Student: What is the target, and where is its binding site?

Tutor: It is an RNA polymerase sigma-70 region 4 domain-containing protein from Kribbella, possibly just one domain of it. The site is mostly helical, with some neighboring loops.

Student: The target sequence is: MSYDRALVEHLLPTLWDPGAVYGVPVPTAPPADMPKGSTNKKEGNVLFAHLADIRAGWFETDLTDNERRALLLRFGLDWTESEIATNQGTSQSRISVRLYTGVGKIVAQLNGGEFVEDAA

The starting design, a 73-residue minibinder, is: MKDFDISKLEEIKRKLREVAKKYYKVKKKYEESEKRGDKEAEYYEKQMEILQEIFDQLLDEFIRLVEEFWKNQ

How are its mutants judged?

Tutor: Each is compared with the baseline, the best design so far. All structures and outcomes here are computed, not measured. The starting design cannot be placed on the target with confidence.

Student: Does the binder substitution E67D leave binding unchanged?

Tutor: Yes, predicted binding is about the same. In the mutant, Asp67 on the binder's second helix rests against target Phe59. Shortening the side chain while keeping its charge brings no clear benefit, so Glu67 stays.

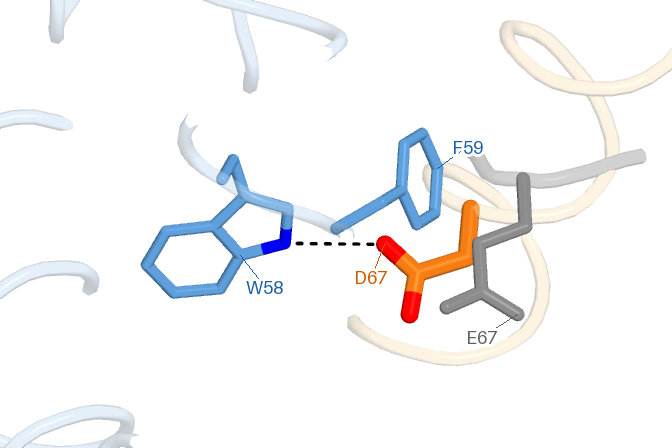
E67D near target Trp58 and Phe59, with the old side chain gray, the new one orange and target residues blue. The close-ups each come from a single predicted structure, whose polar contacts are dashed; the text follows the consensus of the predictions, so the two can differ.

Student: Is Y24F likely to be harmful to binding?

Tutor: No, it is predicted to be beneficial. The binder now has a credible pose, with Phe24 on its first helix lying against target Trp79 and Glu83. Without the hydroxyl, the ring may be easier to bury beside the tryptophan. This becomes the baseline.

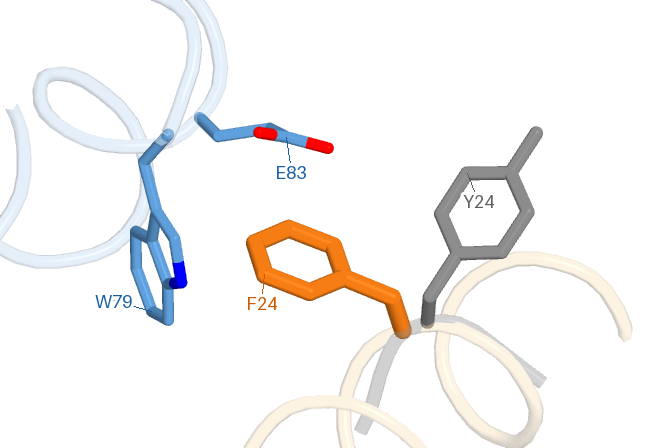
Y24F beside target Trp79 and Glu83, with the old binder overlaid on the new pose.

Student: Predict the consequence of S7Y with Q73H for target engagement.

Tutor: Probably stronger engagement. Position 7, on the first helix, makes no consistent contact as either residue. In the binder's tail, Gln73 hydrogen-bonds to target Tyr22, whereas His73 only grazes Tyr22 and Arg55. Binder Ile6 gains contact with target Gly19, but these changes don't clearly explain the gain. Both substitutions carry forward.

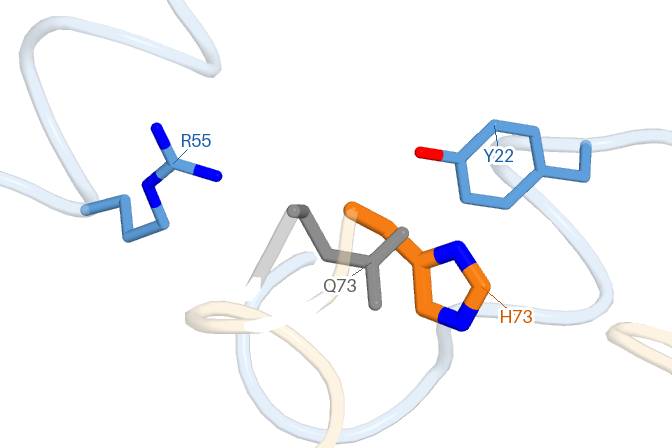
Q73H near target Tyr22 and Arg55.

Student: How does the mutant with W70E and H73F stack up against the baseline?

Tutor: Far behind on predicted binding, with no reliable pose. Binder Trp70, on the second helix, hydrogen-bonds to the backbone of target Leu15 and nestles among Leu15, Pro18, Tyr22, Arg55 and Phe59. A charged glutamate seems ill suited to that largely nonpolar pocket, though replacing the lightly engaged His73 may contribute. Neither is kept.

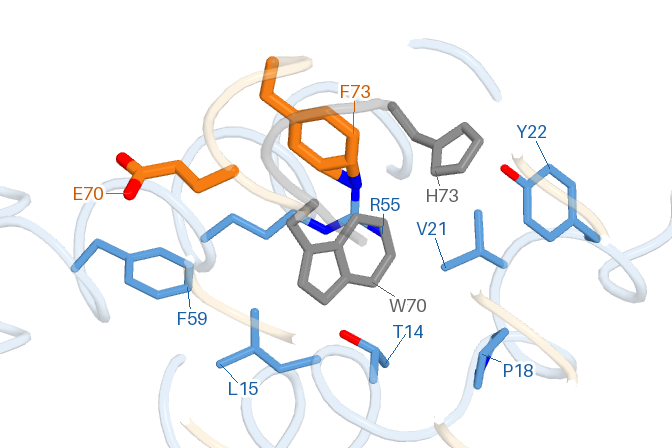
W70E and H73F with target Leu15, Pro18, Tyr22, Arg55 and Phe59.

Student: Is the combination of L16R, Y23E, Q52H and F62L harmful or helpful?

Tutor: Very harmful, the prediction suggests, and the pose becomes uncertain. In the baseline, binder Leu16 meets target Leu77, Tyr23 meets Thr86, Gln52 brushes Asn87, and Phe62 covers Trp16 and Leu72. Adding charges at packing positions while shrinking Phe62 could spoil the fit, but no single substitution can be blamed. The baseline stands.

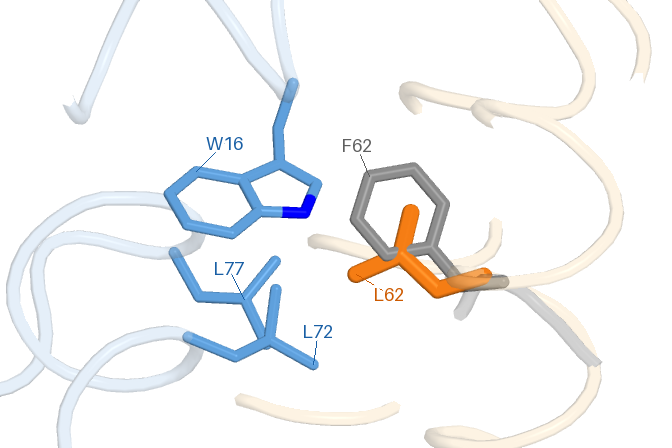
F62L near target Trp16, Leu72 and Leu77.

Student: Does I6N with L16W leave binding unchanged?

Tutor: No, predicted binding falls sharply, and no dependable pose remains. On the binder's first helix, Ile6 lies across target Pro18, Gly19 and Tyr22, while Leu16 touches target Leu77. Asparagine may be too polar for the first spot, or tryptophan too bulky for the second. Both are dropped.

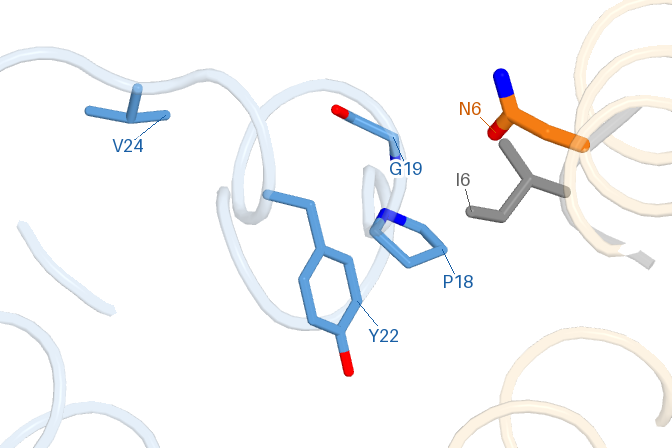
I6N beside target Pro18, Gly19, Tyr22 and Val24.

Student: Is F62M likely to be harmful to binding?

Tutor: Yes, it is predicted to be harmful. Met62, on the binder's second helix, keeps the contacts with target Trp16 and Leu72 and even reaches Leu77. However, binder Ile6 loses target Pro18 and Gly19. A rigid ring may seat the binder better than a flexible chain does. Phe62 stays.

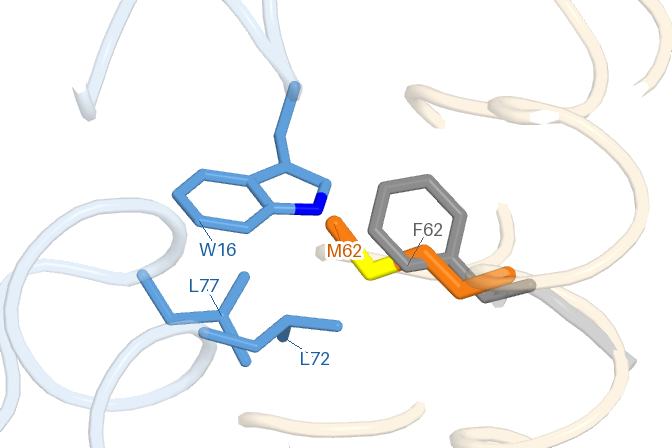
F62M with target Trp16, Leu72 and Leu77.

Student: Predict the consequence of W70L for target engagement.

Tutor: Probably much weaker engagement, without a trustworthy pose. This mutant isolates binder position 70. Leucine is hydrophobic, but it has neither tryptophan's broad ring nor the ring NH that can bond to target Leu15's backbone. Glutamate lacks those too, so the pocket seems to need tryptophan's size, its hydrogen bond or both. Trp70 stays.

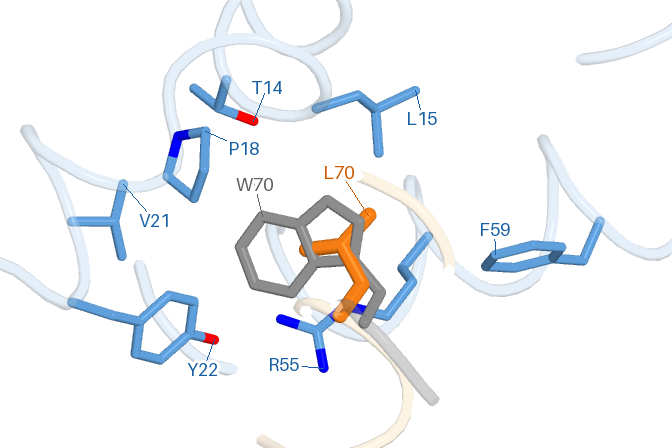
W70L among target Leu15, Pro18, Val21, Tyr22, Arg55 and Phe59.

Student: How does the Y23D mutant compare with the baseline?

Tutor: It is predicted to fall behind. Binder Tyr23 leans on target Thr86, whereas the short, charged Asp23 finds no lasting partner. Binder Phe24 also loses target Trp79, and Ile6 loses Pro18. The ring may help steady the whole first helix, and it is retained.

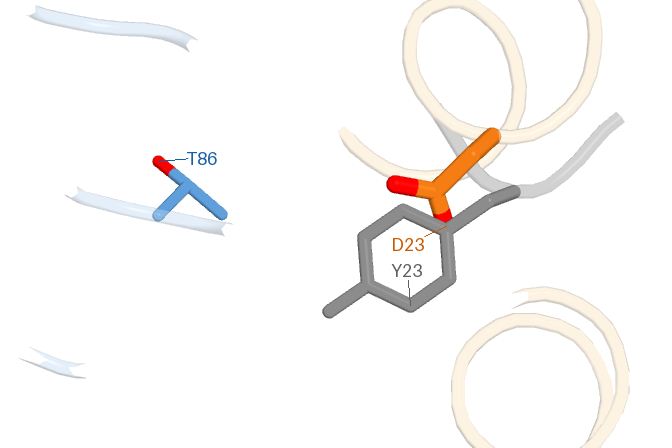
Y23D near target Thr86.

Student: Is F69Y harmful or helpful?

Tutor: Harmful, going by the prediction. Binder Phe69, on the second helix, sits against target Pro18 and Tyr22, but with Tyr69 the placement becomes doubtful. The added hydroxyl may lack room or a hydrogen-bond partner there. Phe69 stays.

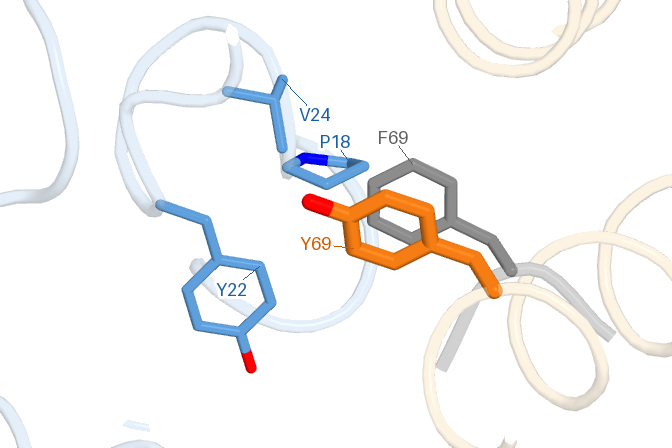
F69Y beside target Pro18, Tyr22 and Val24.

Student: Do Y7W, E10G, F62E and V66W together leave binding unchanged?

Tutor: No, predicted binding drops steeply, with no convincing pose. In the baseline, binder Tyr7 has no regular partner, Glu10 is near the like-charged target Asp17, and Phe62 and Val66 both press on target Trp16. Charge at 62 or bulk at 66 could disrupt that packing, and glycine could loosen the first helix. The effects cannot be separated, and none of these carries forward.

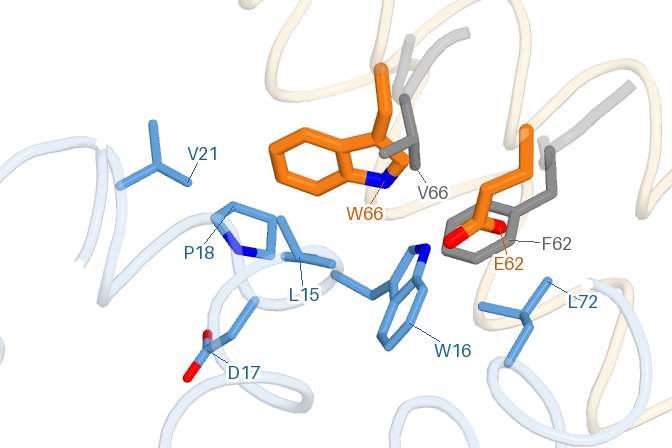
V66W and F62E near target Trp16, Pro18 and Leu72.

Student: Is E10L likely to be harmful to binding?

Tutor: Yes, the prediction says so, and the pose is no longer secure. Removing binder Glu10 should relieve repulsion from target Asp17, so the old contact doesn't explain this result. Perhaps a large, branched side chain fits poorly here. The baseline keeps Glu10.

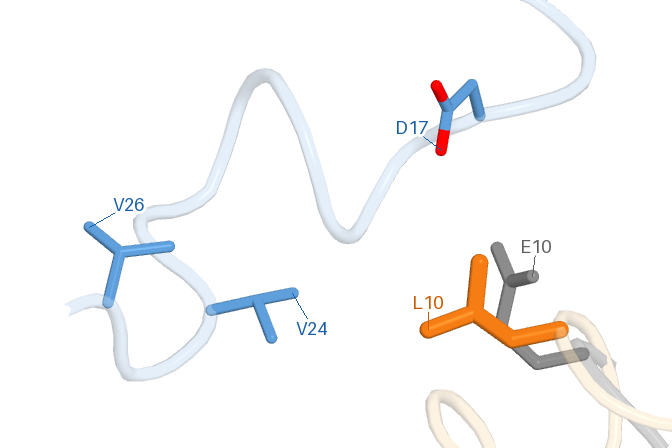
E10L near target Asp17, Val24 and Val26.

Student: Predict the consequence of I63R with V66I for target engagement.

Tutor: Probably stronger engagement. On the binder's second helix, Arg63 preserves Ile63's packing against target Leu72 and adds a salt bridge to Asp65, though it also approaches the positive Arg69. Ile66, like valine, touches target Trp16. Binder Leu9 loses target Pro18, and binder Leu59 loses target Arg69. The salt bridge or isoleucine's extra carbon may outweigh those costs. Both substitutions join the baseline.

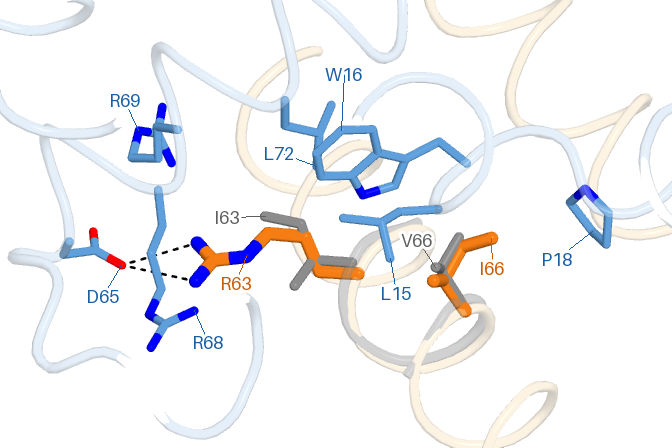
I63R and V66I with target Trp16, Asp65, Arg69 and Leu72.

Student: How does the A20K mutant stack up against that baseline?

Tutor: Ahead of it, in predicted binding. Ala20, on the binder's first helix, touches target Trp79. Lys20 keeps that contact and forms a salt bridge with target Glu83, although binder Leu16 loses target Leu77. Lysine plausibly helps by laying its hydrocarbon stem on the ring while its charged tip reaches the acid. It carries forward.

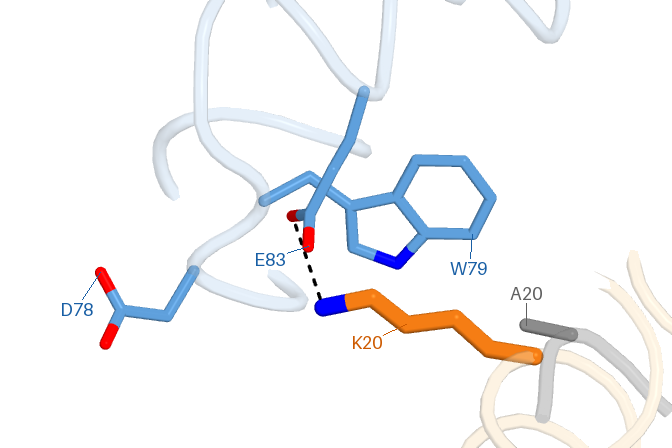
A20K beside target Asp78, Trp79 and Glu83.

Student: Is the combination of K2I, E10A, K20G and Y23F harmful or helpful?

Tutor: Helpful, according to the prediction. Binder Ile2 meets target Tyr22 as lysine does, and Phe23 keeps tyrosine's contact with Thr86. Ala10 removes the like charge near target Asp17 and touches Val26, perhaps fitting where leucine cannot. Gly20 gives up the salt bridge and only skims target Trp79.

Elsewhere, binder Asp3 gains target Val24, and binder Arg17 hydrogen-bonds to the backbone of target Gly76 and Leu77, while binder Lys13 loses its salt bridge to Asp17. No one substitution can take the credit, but the Lys20 bridge appears dispensable in this setting. All four carry forward.

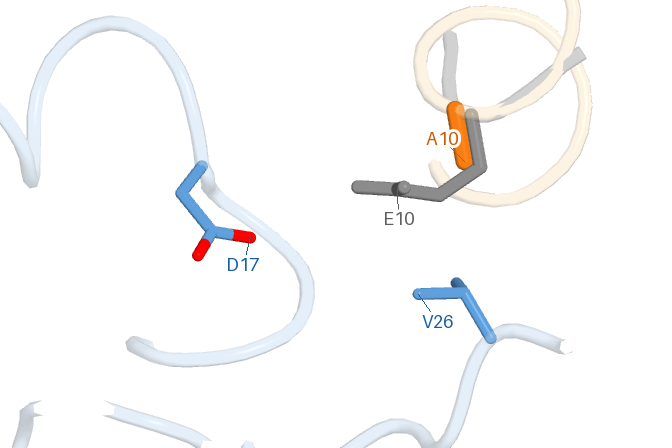
E10A near target Asp17 and Val26.

Student: Do F24Y, F55T, F62H and E67Q together leave binding unchanged?

Tutor: No, predicted binding goes far down, and the binder shifts. Binder Phe24 contacts target Trp79, Glu83 and Thr86, whereas Tyr24 meets Ser82 and Glu83. Binder Phe55 sits among target Leu73, Leu77, Trp79 and Asn87, but Thr55 merely brushes the last two. His62 keeps target Trp16 but loses Leu72, and Gln67 leaves target Phe59.

Binder Phe4 and Leu9 pick up target Pro18, and Leu16 regains Leu77, while Asp3 and Ile6 lose contacts. Weakened aromatic packing is a plausible cause, though the substitutions are not isolated. The baseline stands.

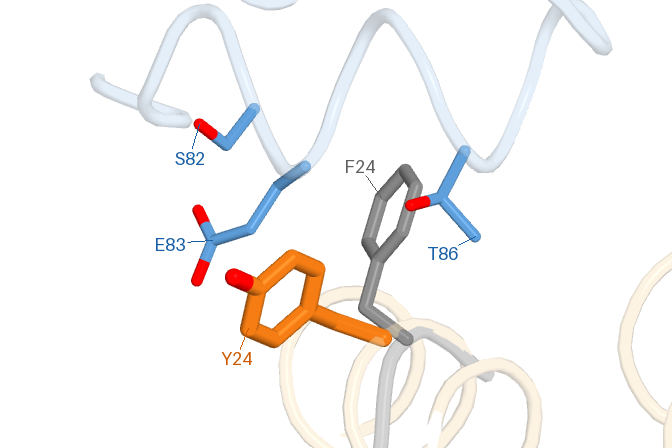
F24Y near target Ser82, Glu83 and Thr86, with the old binder overlaid on the new pose.

Student: Which design is best overall?

Tutor: The one carrying K2I, S7Y, E10A, A20G, Y23F, Y24F, I63R, V66I and Q73H. It has a confident modelled interface and is predicted to bind far better than the start.

Its sequence is: MIDFDIYKLAEIKRKLREVGKKFFKVKKKYEESEKRGDKEAEYYEKQMEILQEIFDQLLDEFRRLIEEFWKNH

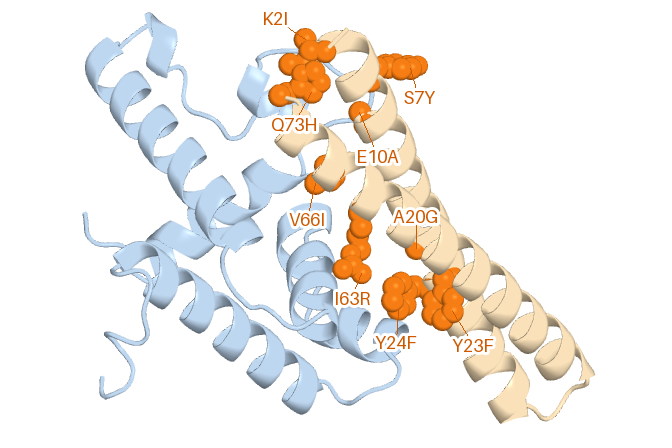
The final complex, with the target pale blue, the binder pale orange and side chains differing from the start as orange spheres.

Student: So what does this target want from a binder?

Tutor: The predictions favor aromatic packing from both helices. On the binder's second helix, they favor Trp70 in the pocket around target Leu15, Phe69 against Pro18 and Tyr22, and Phe62 against Trp16 and Leu72. Phe55 and Ile66 extend that nonpolar face, though neither is tested alone. On the first helix, they favor Phe24 beside target Trp79, a ring at 23 against Thr86 and, less certainly, Ile6 over Pro18 and a small residue at 10.

Polar contacts complete the modelled interface: binder Arg63 pairs with target Asp65, while binder Lys13, Arg17 and Gln52 hydrogen-bond to the target's backbone.

The predictions argue against shrinking Trp70, making position 62 flexible, adding a hydroxyl at 24 or 69, placing leucine at 10, or putting an acid where a ring packs.